The target is sporulation protein YqfC from Clostridia bacterium.

Target sequence: MPRISRFLELPPEIIYNLPKMTLIGNLQIKIENHRGLIEYTTGKVRVAVNQGEVEILGKNLIICSISREGLCLEGEIDGFKYLG

Starting binder sequence: MKKFKKRIIQTFDTEKEAYKAVDKLLKAYGLENAKLIKEKELKYNAVLYEYESKDGKTEAFFLVAYEDGIYNVFMFLYED

All structures and outcomes here are computed predictions, untested by experiment.

Is F61L+L63E predicted to make the binder less effective at binding the target? Yes, far less effective. In the starting design, F61 rests against target S67 and L63 against target Y40, but the variant cannot be placed reliably. Losing a ring and putting a charge at a nonpolar contact could both contribute. The starting design remains the parent, the best design so far, on which the next step builds.

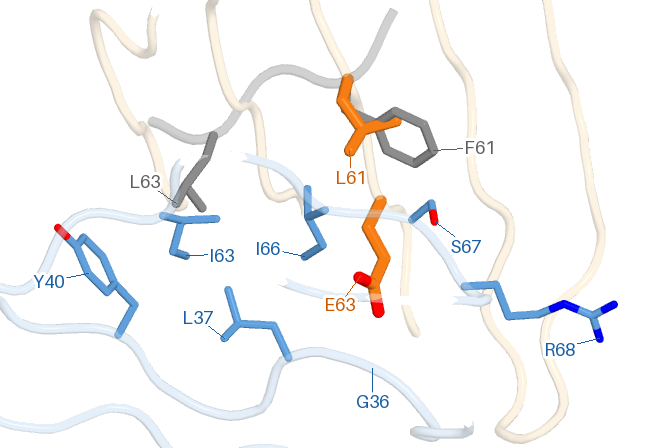
F61L+L63E near target Y40 and S67, with old side chains gray, new ones orange and target residues blue. In every panel, a dashed line is a polar contact in that particular model; the discussion ignores those that don't recur across predictions.

Is the E67D variant expected to bind more strongly or more weakly than the parent? More weakly. Like the glutamate, the shorter aspartate touches target T41 and T42 and hydrogen-bonds to T42, including its backbone. The contacts therefore do not explain the decline.

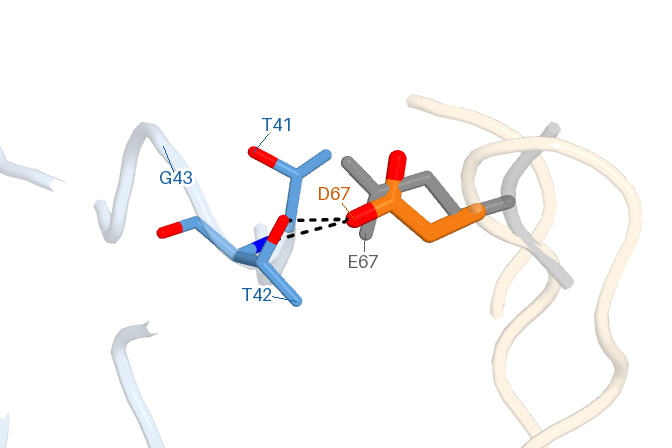
E67D beside target T41, T42 and G43.

Is K40W+F61E likely to hurt the interaction? Yes, it likely hurts it badly. The parent's K40 hydrogen-bonds to the backbone of target L37, and its F61 touches target S67. No dependable complex emerges for the variant, and the effects of the bulky tryptophan and the new acid cannot be separated.

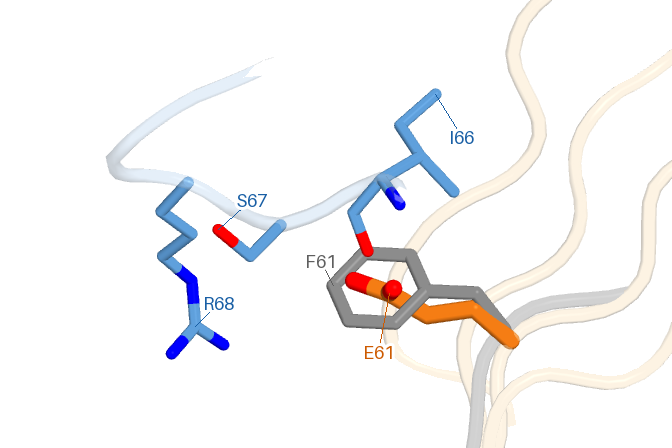
F61E near target I66, S67 and R68, with the variant overlaid on the parent's pose.

How does E50F rate as a change to predicted binding? Harmful, most likely. E50, on the binder's third strand, forms a salt bridge with target R68, whereas phenylalanine only lies against it. Binder E52 picks up a bridge to R68, but this apparently does not make up for losing the acid at position 50.

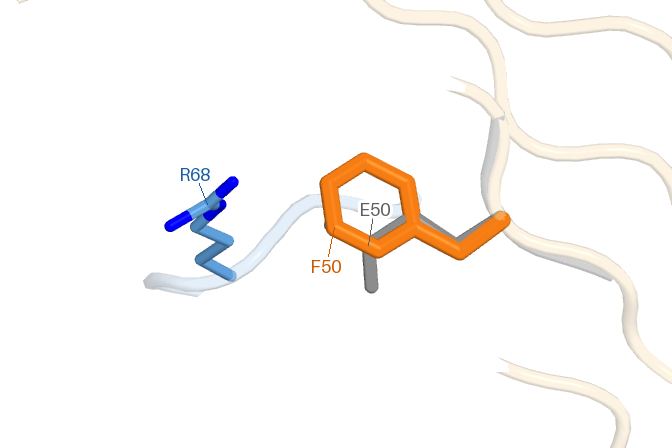
E50F beside target R68, with the parent overlaid on the new pose.

True or false: F74Y+Y78W strengthens predicted binding? True, it improves. Both edits lie on the binder's fifth strand. Y74 keeps the contacts with target Y40 and I62, reaches I63 and adds a hydrogen bond to Y40. W78 retains the hydrogen bond to the backbone of target I66 and the contact with S67, and its larger ring system also packs against I66. Elsewhere, binder F4 meets target S65, and binder E50 and F61 settle against target R68. Fuller packing may explain the gain, though neither edit can be credited alone. This variant becomes the parent.

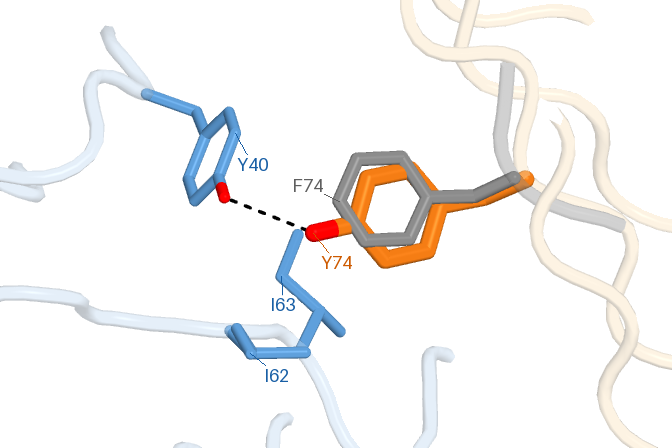
F74Y among target Y40, I62 and I63.

Does F4K+F76D leave the binder less effective in the predictions? Yes, much less, with no convincing bound arrangement. In the parent, F4 touches target S65, and F76 lies along the target strand from I63 to I66. Charged side chains are probably poor substitutes for these broad nonpolar rings.

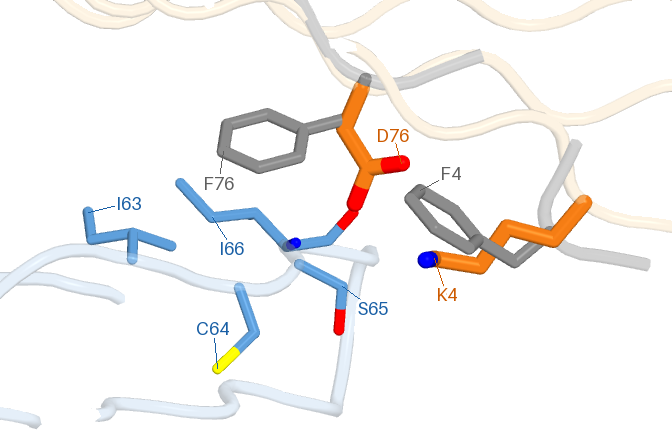
F4K+F76D near target I63 to I66, with the variant overlaid on the parent's pose.

Is the F61Y variant modelled as a stronger or weaker binder than the parent? Far weaker. F61, on the binder's fourth strand, sits against target I66, S67 and R68. Adding just a hydroxyl leaves this variant without a reliable placement, so there are no new contacts to show why.

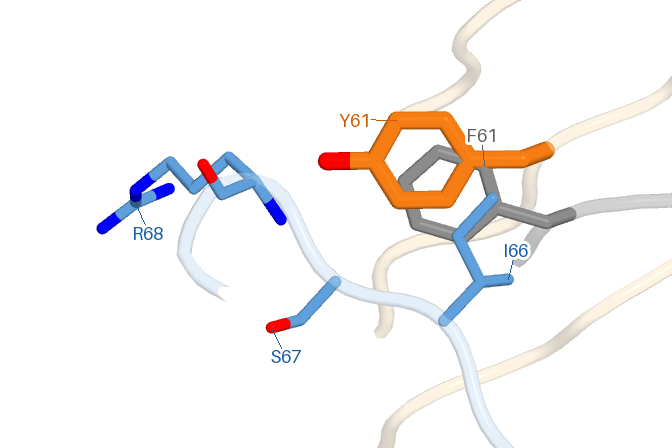
F61Y beside target I66, S67 and R68.

Would K43E be expected to hurt the interaction? No, it should actually help. This residue on the binder's second strand keeps its backbone pairing and packing with target I38, gives up contact with target E39 and gains a salt bridge to target R46. In the starting design the lysine lay close to that arginine, so matching the charge is a plausible reason for the gain. Binder Y74 also acquires a hydrogen bond to the backbone of target I63. K43E is carried forward.

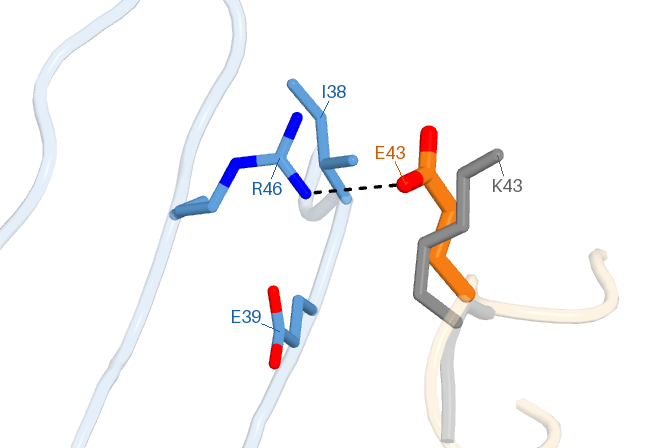
K43E with target I38, E39 and R46.

How should Y44R+E59I+F61M+E67I be rated for predicted binding? Very harmful, most likely. Binder R44 adds a salt bridge to target E39, but I59 loses the one to target R68. Binder M61 keeps only target I66 from the ring's former contacts, and binder I67 touches target Y40 to T42 without the hydrogen bonds to T42. Binder W78 also loses its bond to target I66, and E50 its packing against target R68. Together, the losses seem to outweigh the new charge pair.

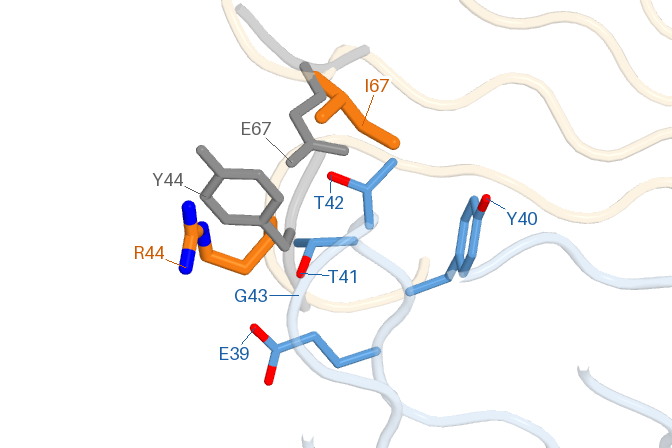
Y44R and E67I along target E39 to G43.

True or false: L42M+L48A+L63M+F76L strengthens modelled binding? False; it gets much weaker. In the parent, L42 contacts target L37 and I38, L48 grazes target I66, L63 meets target Y40, and F76 covers target I63 to I66. The variant has no trustworthy docking position, which suggests that keeping these side chains nonpolar is not enough and that shape matters too.

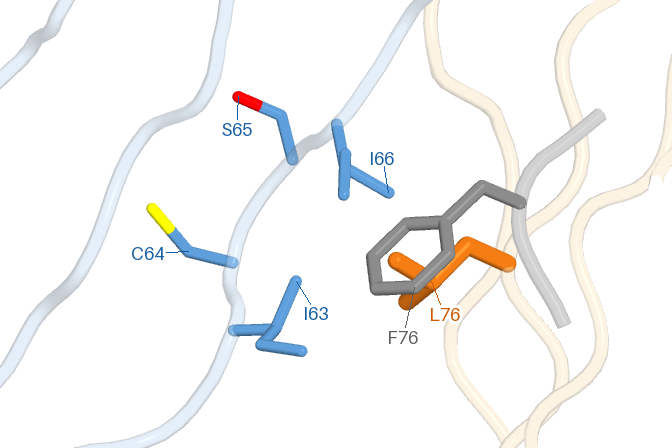
F76L against target I63, C64, S65 and I66.

Is K40W+W78L predicted to make the binder less effective? Yes, by a wide margin. Binder W40 loses the lysine's hydrogen bond to the backbone of target L37 and finds no lasting contact. Binder L78 still touches target S67, but its side chain cannot donate a hydrogen bond and no longer meets I66. The bond from binder Y74 to target I63 goes too. Losing these links to the target's backbone probably contributes.

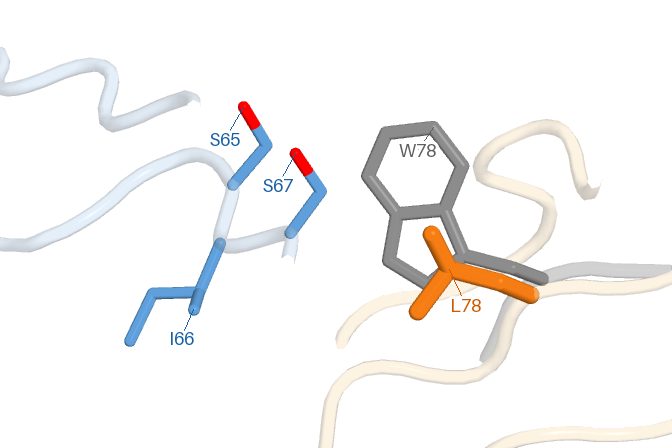
W78L beside target S65, I66 and S67.

Is the K38E+Y44G+I70K+Y74F variant a stronger or weaker predicted binder than the parent? Stronger. Binder positions 38 and 70 make no persistent target contact before or after. In a binder loop, Y44 lay against target E39 and T41, while G44 only brushes E39 to T41. Restoring binder F74 keeps the packing with target Y40 and I62 but gives up the tyrosine's hydrogen bonds and its contact with I63. Binder F61 also leaves target R68.

Meanwhile, binder E43 shifts its packing from target I38 to E39 and gains a backbone hydrogen bond with target Y40. The flexible glycine next door may let the strands pair further, though no edit is isolated here. All four pass into the new parent.

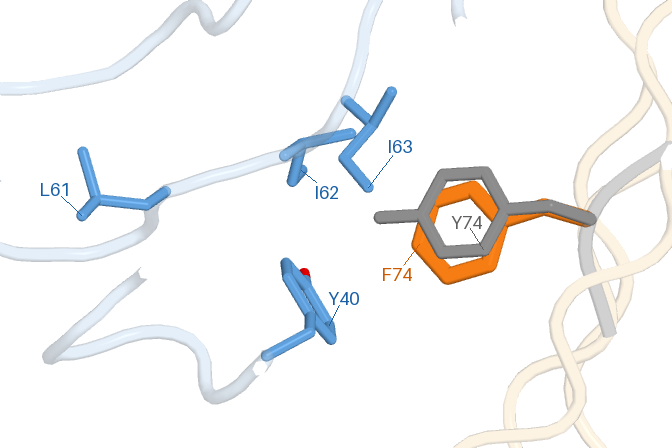
Y74F among target Y40, L61, I62 and I63.

Is E67D likely to hurt the interaction in this parent? Yes, it likely does. Binder E67 touches target T41 and T42 and hydrogen-bonds to T42, whereas D67 only skims T42. Shorter reach could matter here, although aspartate also fared worse in the earlier step where it kept its contacts.

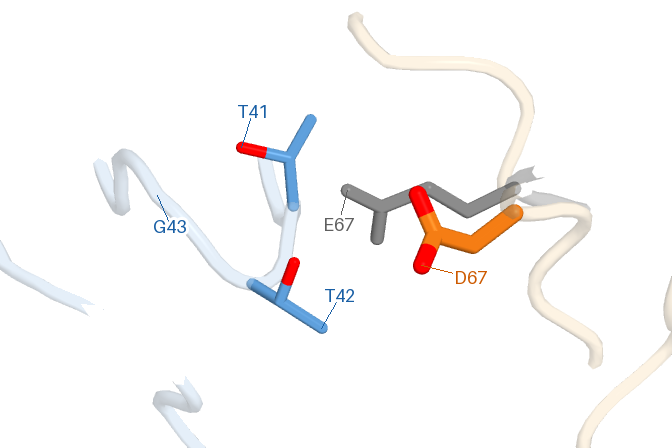
E67D near target T41, T42 and G43.

How does K5I+F61Y rate for expected binding? Most likely very harmful. The parent's K5 has no regular contact with the target, while its F61 rests on target I66 and S67. The variant's placement is uncertain, echoing F61Y alone, but a contribution from K5I cannot be excluded.

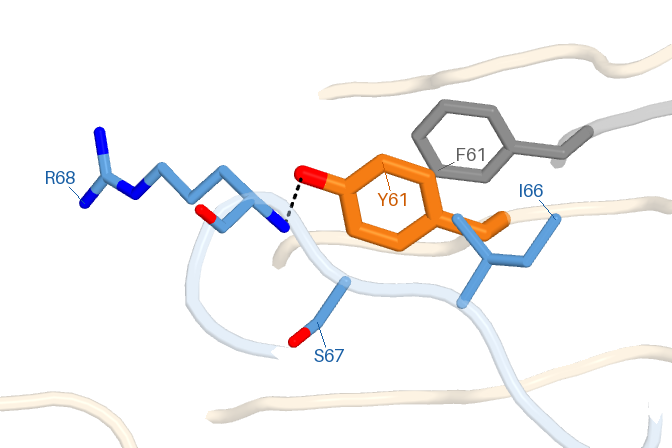
F61Y near target I66, S67 and R68.

True or false: E41K+F61Y strengthens predicted binding? False; it is essentially unchanged. Binder position 41 has no steady partner on the target either way. Here binder Y61 preserves the packing with target I66 and S67 and hydrogen-bonds to the backbone of R68, while binder E50 loses its packing against that arginine. Tyrosine can evidently fit, and the contacts do not explain why it does so only in this variant. The parent is retained.

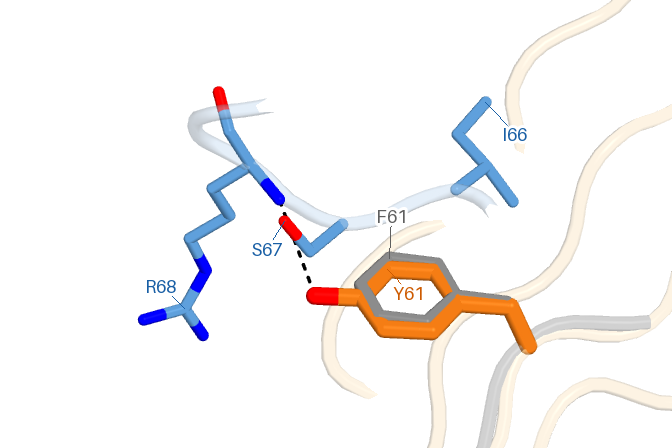
F61Y with target I66, S67 and R68.

Does E43K+F61L+F74L+F76D make the modelled binder less effective? Yes, far less, and no credible complex forms. The edits remove the acid that pairs with target R46, along with the rings that cover target Y40 and I62 to S67. E43K reverses an earlier gain, but any of the four could add to the damage.

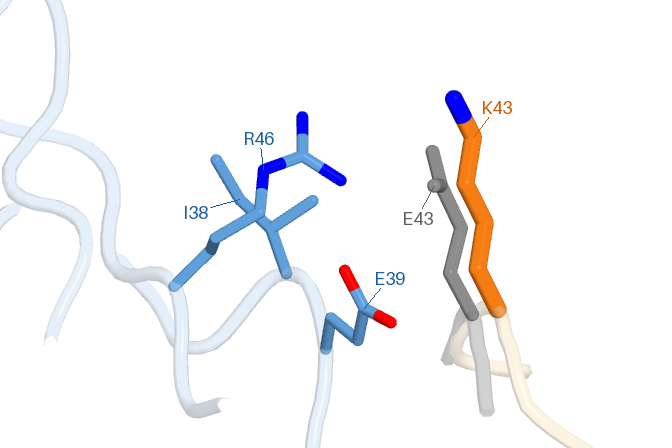
E43K near target I38, E39 and R46, with the variant overlaid on the parent's pose.

Should the R7F+F61L+N72A+F74L variant bind more strongly or more weakly than the parent? Much more weakly, by prediction. The parent's R7 hydrogen-bonds to the backbone of target I63, touches C64 and forms a salt bridge with target E74; a phenylalanine side chain can make neither polar link. The leucines replace rings lying against target I66, S67, Y40 and I62, while binder N72 has no stable contact to lose. With no reliable placement for the variant, the cause stays unresolved.

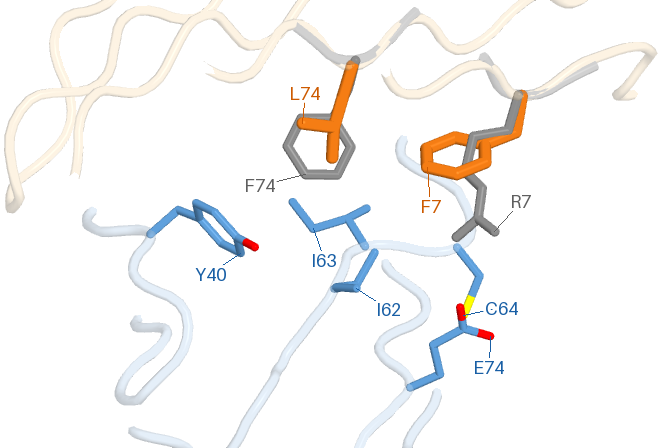
R7F and F74L near target Y40, I62 to C64 and E74, with the variant overlaid on the parent's pose.

Is F4H+E43Y+F61R+E67R likely to hurt the interaction? Yes, it is expected to hurt it severely. Binder H4 loses touch with target S65, and Y43 keeps the backbone pairing but forfeits the salt bridge to target R46. Binder R61 brings a positive charge close to target R68, while binder R67 trades the hydrogen bonds to target T42 for bonds to the backbone of target T41 and L61. The binder also loses R7's bridge to target E74, E50's packing against target R68 and W78's bond to target I66. Poorer charge matching is probably part of the explanation.

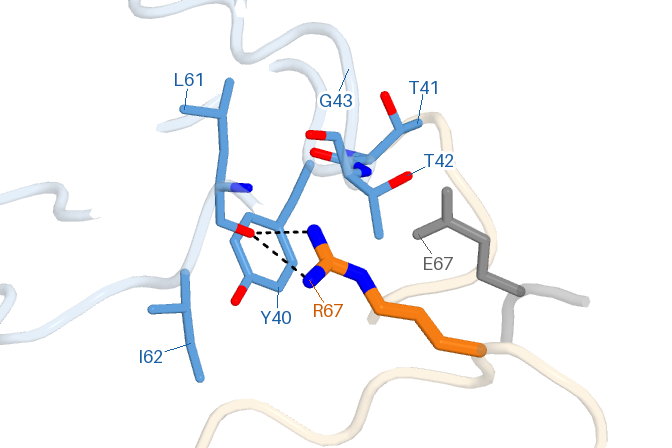
E67R among target Y40 to G43, L61 and I62.

The best design overall carries K38E+K43E+Y44G+I70K+Y78W, with position 74 back at phenylalanine, and is predicted to bind far better than the start.

Final binder sequence: MKKFKKRIIQTFDTEKEAYKAVDKLLKAYGLENAKLIEEKELEGNAVLYEYESKDGKTEAFFLVAYEDGKYNVFMFLWED

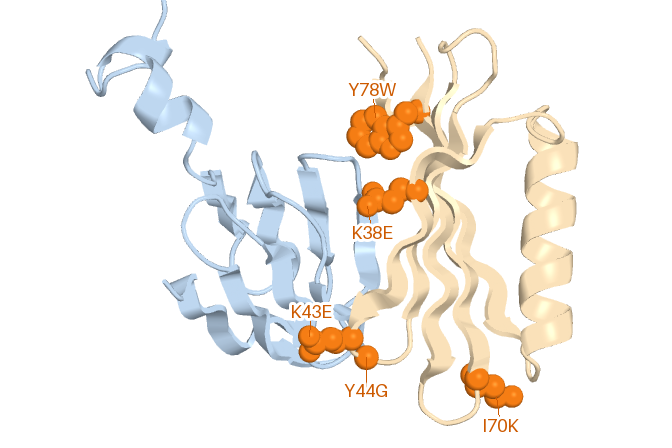
The whole final complex, with the target pale blue, the binder pale orange and side chains that differ from the start as orange spheres.

The predictions favor a binder that pairs its backbone at position 43 with target I38 and Y40 and lays nonpolar side chains across the neighbouring surface. Binder L42 meets target L37 and I38, and binder L63, A65 and F74 gather at target Y40. The binder's aromatic F4, F61, F74, F76 and W78 cover target I62 to S67. Either phenylalanine or tyrosine serves at binder position 74, while W78 and G44 each arrived as part of a favorable combination.

Around this core, the predictions favor glutamates at binder positions 43 and 50, facing target R46 and R68, and at 67, hydrogen-bonding to target T42. Each preference is supported by a single edit. The best design also keeps R7 for target E74 and the I63 backbone, and K40 for the backbone of target L37.

They disfavor shortening binder E67 and, on the evidence of combined edits, putting positive charges near the target's arginines or replacing the core rings with smaller or charged side chains. Phenylalanine is the safer choice at binder position 61, where tyrosine at best leaves predicted binding about the same.